# A minibinder interface on a DUF6036 domain-containing protein

A loop proline offers its nonpolar ring at one end of the binding site on the target, a DUF6036 domain-containing protein from Pseudomonadota. The site continues across strand residues to a charged helix and another loop.

Target sequence: MKLVELCMKLNEHKVSYAIVGGHAVALHGAIRGTVDFDFIIKWTKANLLRAERALNDLGLVPRQPITAEDLFSYKDEYERNKNLKAWNFVNLKNPLEQVDLVIIWDLAGMKAETIKIQGISIRILSIDDLIRTKEGTGRQQDIEDVKALTRISHQNLLKNG

Starting 80-residue minibinder: SSFIKAIAEIISTVLYVKRLYLRLRKVRKRLGREDEYSEEELFDRIEAVMLEWLSESLNDKEMAIAREMFAALKKELLSQ

Predicted starting complex, target first:
Amino acid sequence: MKLVELCMKLNEHKVSYAIVGGHAVALHGAIRGTVDFDFIIKWTKANLLRAERALNDLGLVPRQPITAEDLFSYKDEYERNKNLKAWNFVNLKNPLEQVDLVIIWDLAGMKAETIKIQGISIRILSIDDLIRTKEGTGRQQDIEDVKALTRISHQNLLKNG
Amino acid sequence: SSFIKAIAEIISTVLYVKRLYLRLRKVRKRLGREDEYSEEELFDRIEAVMLEWLSESLNDKEMAIAREMFAALKKELLSQ
Repeated sequence: MKLVELCMKLNEHKVSYAIVGGHAVALHGAIRGTVDFDFIIKWTKANLLRAERALNDLGLVPRQPITAEDLFSYKDEYERNKNLKAWNFVNLKNPLEQVDLVIIWDLAGMKAETIKIQGISIRILSIDDLIRTKEGTGRQQDIEDVKALTRISHQNLLKNG
Repeated sequence: SSFIKAIAEIISTVLYVKRLYLRLRKVRKRLGREDEYSEEELFDRIEAVMLEWLSESLNDKEMAIAREMFAALKKELLSQ
């Protein structure tokens, strides 16, 4: 399981992260296939460095010559002027395997939930915040994901209410 | 000024690759993963990623310069 391996390494380095994208949708209970690995992280210099080091341990390197310090110092310039939406890492052993650290969202302003898979604590973005990341994008998959997440969120409220 | 900007970007990228290669070599040794592929392959794979990045903005002559600078760096690093 490559997702669990990624999360184990992030935990070892004490990275503040949450799974987003298709894996988060599936983990909340939707039928959803994906090969993409998408995370958001808390936007601090120390946490960006820890994330970089954790991914380096797995042989993942940035596709662009951008360091954690560069990204922390010049986030707005990279996002606005370079249209950079994610800090993309590629696996040197298999370049088709990639990990995105989505930079347009900061985990500090969002809620993550902890679940256990195979005895490993894994953090996922809350349903409400995950919906927020997908609303207004106009992509068909995101529209379908919002519908599924909204239904699951409503079912959860009925169970808890 | 376009050529000068290209050379500056090449030099900056070559220095970035040197630092990244040395860090990953140390990481792989610490984690006992040196047998996954050689140090030469580590360099080659990092170089391939960065050459693809440079190719988005550099012309053929500038890319030839980049490849020569990476070749010189590779010789320096692997001859130790």

All structures and outcomes described here are computational predictions, and none has been tested in the laboratory. Each trial mutates the baseline, meaning the best design so far, so mutated residues always belong to the binder.

## The polar rim

In trial 1, mutating arginine 45 to alanine is predicted to weaken binding. Arg45, in the binder's second helix, rests against target Leu92 and hydrogen-bonds to its backbone. Alanine still touches Leu92, but its side chain cannot form that bond. A new salt bridge between binder Glu56 and target Arg63 apparently fails to compensate.

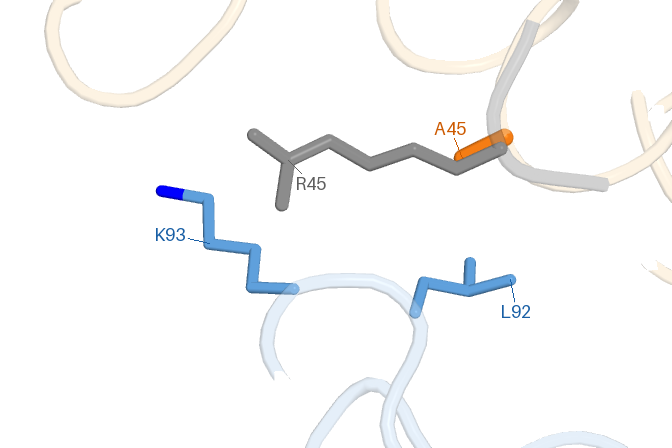
Arginine 45 to alanine beside target Leu92 and Lys93, with the old side chain gray, the new one orange and target residues blue. Here and below, any dashes link polar atoms that lie close in one sampled model; the discussion ignores those that don't recur across predictions.

In trial 2, arginine 33 to valine with glutamate 36 to serine is expected to strongly disfavor complex formation. Both lie in the binder's loop, where Arg33 hydrogen-bonds to the backbone of target Asp57 and Glu36 forms a salt bridge with target Lys93. The variant cannot be placed reliably on the target. The shorter side chains presumably give up these links, though their separate effects are unknown.

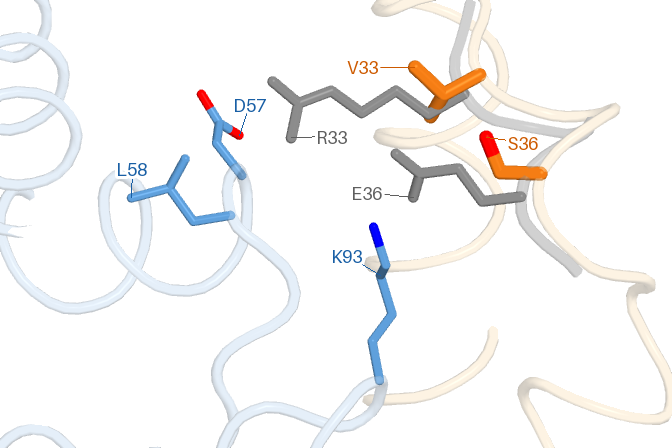
Arginine 33 to valine and glutamate 36 to serine, overlaid on the earlier pose near target Asp57, Leu58 and Lys93.

In trial 3, predicted affinity after glutamate 36 to lysine and arginine 45 to lysine stands far below that of the baseline. Neither lysine keeps a lasting contact, and the binder shifts, parting its Val27 from target Asp57 and its Met50 from target Gln64. Charge reversal may repel target Lys93, while keeping a positive charge at position 45 does not preserve the bond to target Leu92 here.

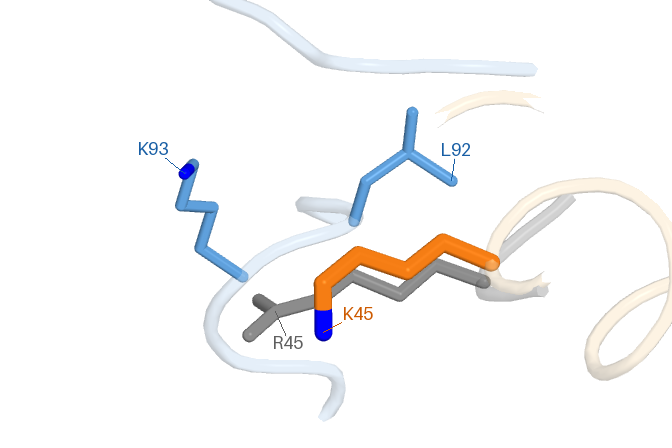
Arginine 45 to lysine beside target Leu92 and Lys93.

Trial 4 combines arginine 23 to glutamine with tyrosine 37 to phenylalanine, giving a much worse predicted binder. Arg23, in the first helix, forms a salt bridge with target Glu52 while lying against the like-charged target Arg53. Tyr37, in the binder's loop, leans on target Lys93. No dependable pose emerges, possibly because neutral glutamine forfeits the salt bridge, although the lost tyrosine hydroxyl could also matter.

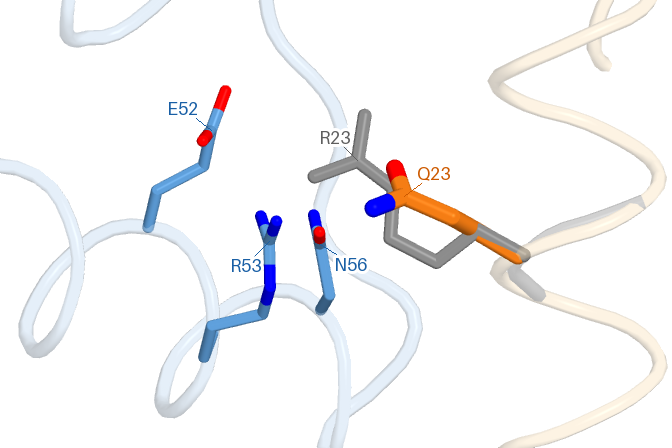
Arginine 23 to glutamine, overlaid on the earlier pose near target Glu52, Arg53 and Asn56.

## The Pro65 loop and neighboring strands

In trial 5, mutating tyrosine 16 to phenylalanine is predicted to strengthen binding. Tyr16, in the first helix, touches target Pro65 and Thr67, and phenylalanine extends this contact to Pro62 and Ile66. A hydroxyl is costly to bury without a partner, so its removal may let the ring settle into this largely nonpolar patch. The variant replaces the starting design as the baseline.

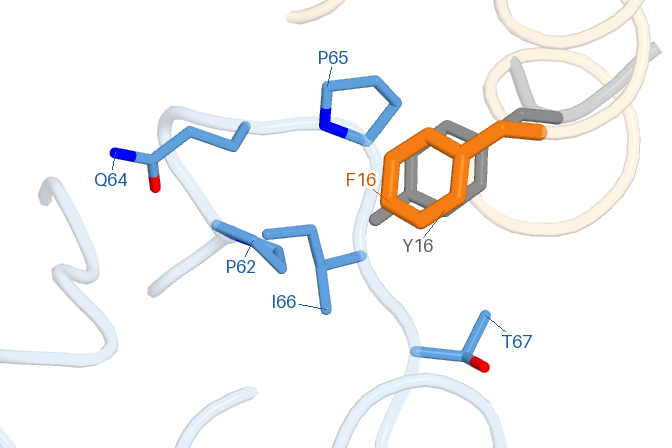
Tyrosine 16 to phenylalanine among target Pro62, Pro65, Ile66 and Thr67.

In trial 6, tryptophan 53 to tyrosine is expected to leave complex formation essentially unaffected. From the second helix, either ring lies against target Gln64 and Pro65, suggesting that the smaller aromatic face suffices. The baseline keeps tryptophan.

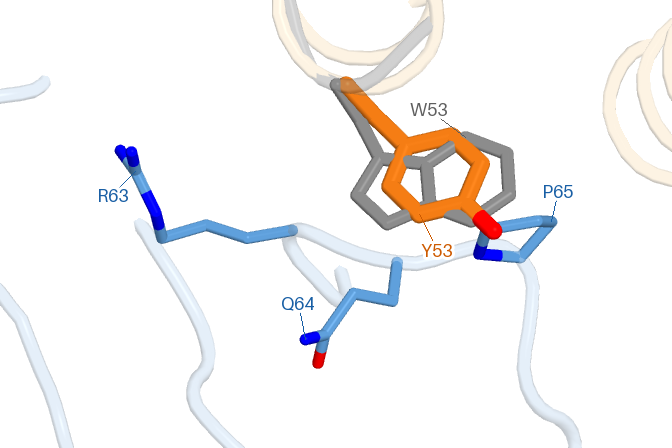
Tryptophan 53 to tyrosine beside target Arg63, Gln64 and Pro65.

In trial 7, computed affinity after valine 49 to methionine falls far below the baseline's. Val49, in the second helix, sits against target Arg63 and Val90, whereas methionine meets Val61 and Leu92. Binder Leu24 gains contact with target Val61, but binder Val27 and Arg45 lose their packing against target Asp57 and Leu92, respectively. The longer side chain seems to disturb the surrounding fit.

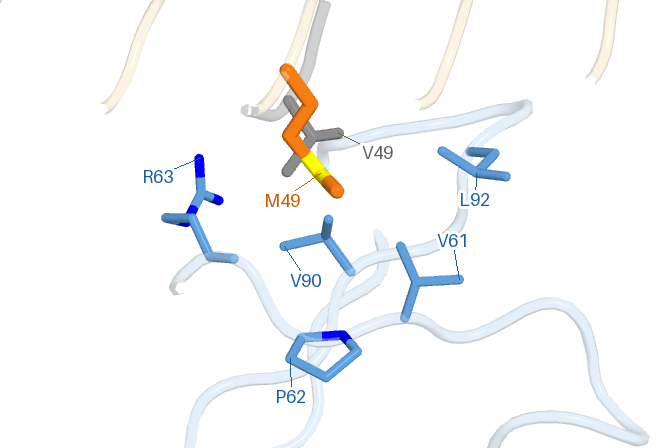
Valine 49 to methionine among target Val61, Arg63, Val90 and Leu92.

Trial 8, valine 49 to glycine, yields a much poorer predicted binder. The model finds no convincing arrangement for the complex. Glycine removes the side chain that meets target Val90 and can also destabilize a helix. Taken with methionine, this suggests that the position needs compact nonpolar bulk.

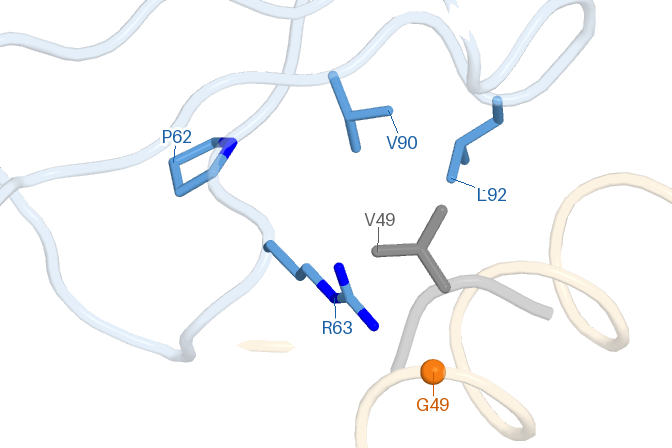
Valine 49 to glycine, overlaid on the earlier pose near target Pro62, Arg63, Val90 and Leu92.

## The target helix and adjoining strand

In trial 9, mutating leucine 20 to valine and arginine 33 to lysine weakens modelled binding. Position 20, in the first helix, still touches target Val61. Lys33, however, loses the hydrogen bond to the backbone of target Asp57, and binder Leu31 also leaves that residue. These losses point toward position 33, but neither mutation is tested alone.

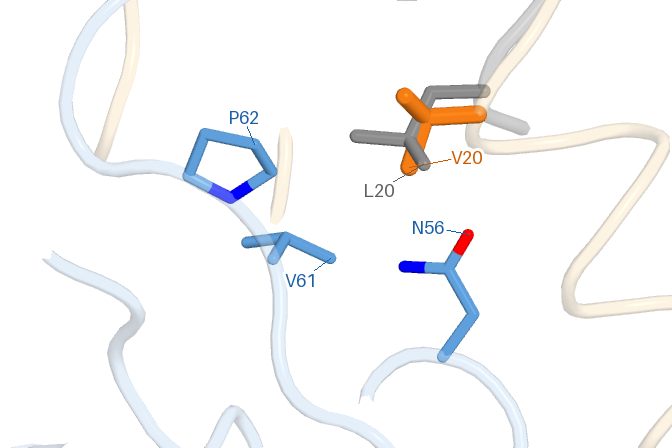
Leucine 20 to valine beside target Asn56, Val61 and Pro62.

In trial 10, arginine 23 to histidine with leucine 24 to histidine is predicted to strongly disfavor the complex. In the baseline, Arg23 pairs with target Glu52 and hydrogen-bonds to target Asn56, but His23 merely touches Asn56. His24 keeps leucine's contact with Asn56 and adds target Val61. Elsewhere, binder Val27 and Ile46 lose their contacts with target Asp57 and Leu92, respectively. Shorter and mostly neutral, histidine is plausibly a poor substitute for arginine.

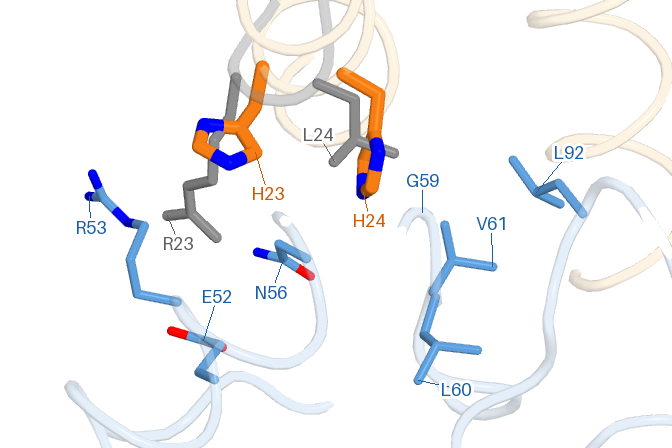
Arginine 23 to histidine and leucine 24 to histidine near target Glu52, Arg53, Asn56 and Val61.

In trial 11, predicted affinity after valine 27 to isoleucine and methionine 50 to tyrosine stands above that of the baseline. In the first helix, the larger Ile27 reaches target Asn56 as well as Asp57. In the second, Met50 lies along target Arg63, Gln64 and Pro65, whereas Tyr50 rests on Pro62 and Pro65 and hydrogen-bonds to the Pro62 backbone. Either change may supply the gain, which comes despite binder Val49 losing touch with target Arg63. Both are carried forward.

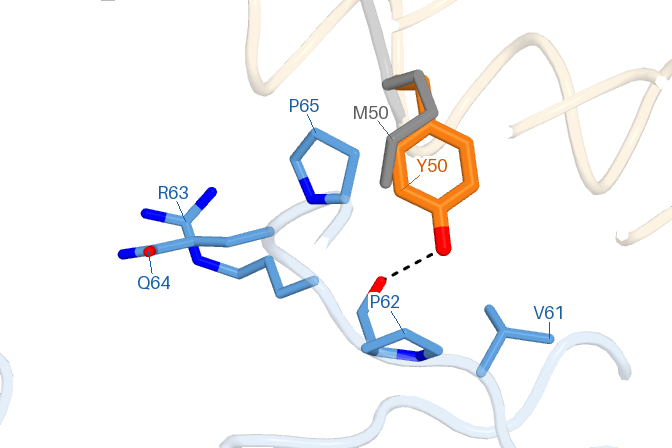
Methionine 50 to tyrosine along target Val61 through Pro65.

## The periphery and charged edges

Trial 12, isoleucine 11 to arginine, gives a better predicted binder. Neither side chain at this first-helix position consistently touches the target, so the contacts do not explain the result. Arg11 joins the baseline.

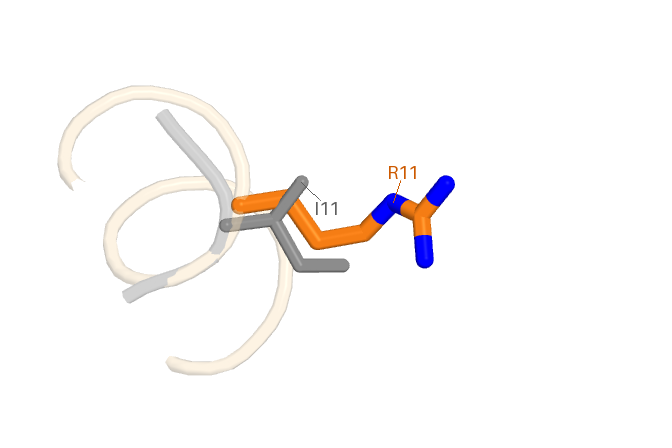
Isoleucine 11 to arginine, with no target residue near enough to be drawn.

In trial 13, mutating glutamate 36 to phenylalanine is predicted to weaken binding. The salt bridge to target Lys93 disappears and the ring finds no lasting partner, although binder Val49 gains contact with target Val61. This single mutation supports a role for the negative charge, consistent with the earlier variants carrying serine or lysine here.

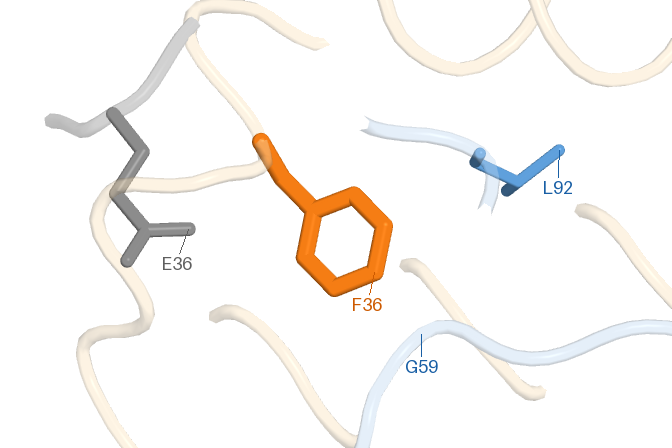
Glutamate 36 to phenylalanine near target Gly59 and Leu92, with the old binder overlaid on the new pose.

In trial 14, arginine 23 to leucine with leucine 24 to glutamine is expected to disfavor complex formation severely. The binder's placement becomes uncertain. Leucine cannot reproduce arginine's polar bonds to target Glu52 and Asn56, and glutamine replaces a nonpolar neighbor of Asn56. Every variant lacking Arg23 fares far worse, but each also carries another mutation.

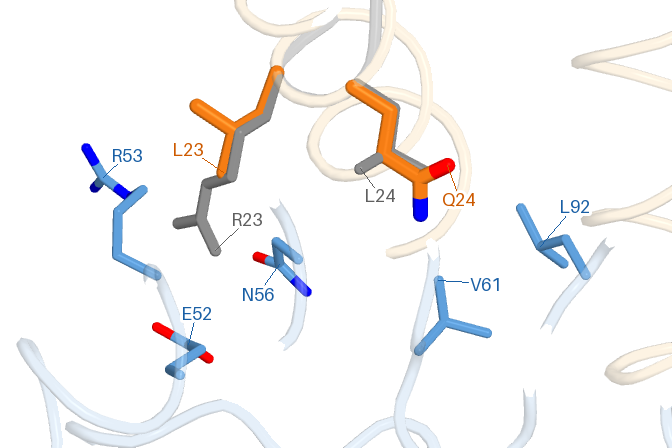
Arginine 23 to leucine and leucine 24 to glutamine, overlaid on the earlier pose near target Glu52, Arg53, Asn56 and Val61.

In trial 15, computed affinity after isoleucine 27 to lysine and glutamate 56 to lysine lies below the baseline's. Lys27 gains a salt bridge to target Asp57 but gives up target Asn56. In the second helix, Lys56 loses glutamate's salt bridge to target Arg63. Binder Arg23 and Leu31 also part from target Glu52 and Asp57, respectively, so the new charge pair appears insufficient to offset the losses.

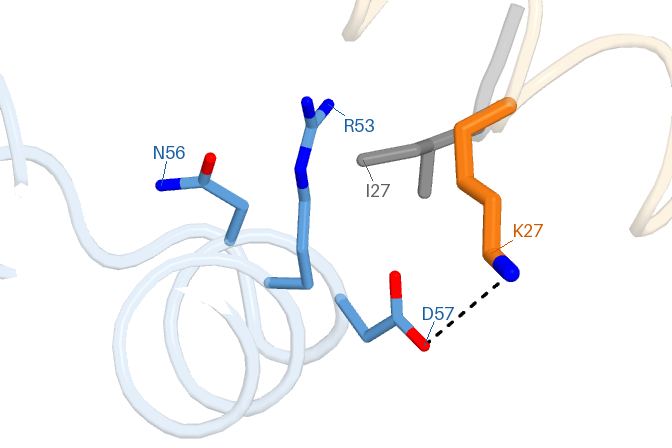
Isoleucine 27 to lysine beside target Arg53, Asn56 and Asp57.

## The whole interface

The best design carries isoleucine 11 to arginine, tyrosine 16 to phenylalanine, valine 27 to isoleucine and methionine 50 to tyrosine. It is predicted to bind far better than the starting design, with a confidently modelled interface.

Final sequence: SSFIKAIAEIRSTVLFVKRLYLRLRKIRKRLGREDEYSEEELFDRIEAVYLEWLSESLNDKEMAIAREMFAALKKELLSQ

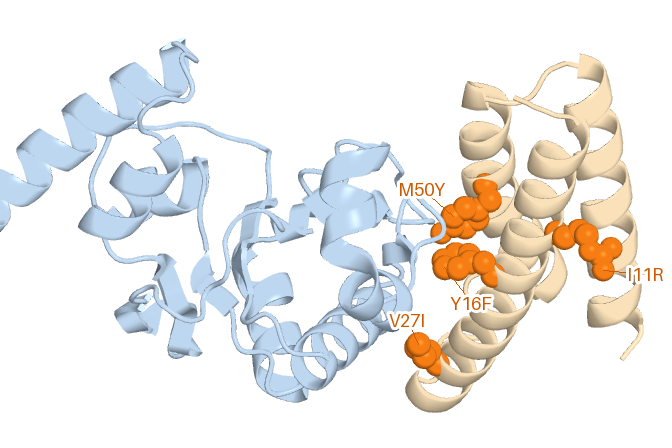
The final complex, with the target pale blue, the binder pale orange and side chains that differ from the start as orange spheres.

The predictions favor aromatic rings around target Pro62 and Pro65: phenylalanine at binder position 16, tryptophan or tyrosine at 53, and tyrosine at 50, whose benefit is seen only together with isoleucine at 27. Against target Val90 they favor a compact valine at 49, with both methionine and glycine to be avoided. Arginine at 11 is preferred for reasons the interface does not reveal.

Around this core, the favored designs keep nonpolar binder residues 20, 24, 27 and 31 along target Val61, Asn56 and Asp57. They pair binder Arg23, Glu36 and Glu56 with target Glu52, Lys93 and Arg63, respectively, and use binder Arg33 and Arg45 to reach the target backbone at Asp57 and Leu92. Single mutations support Glu36 and Arg45, while evidence for the other polar positions comes from paired changes. Overall, the predictions argue against neutralizing or reversing these charges, or replacing these arginines with shorter side chains, even lysine.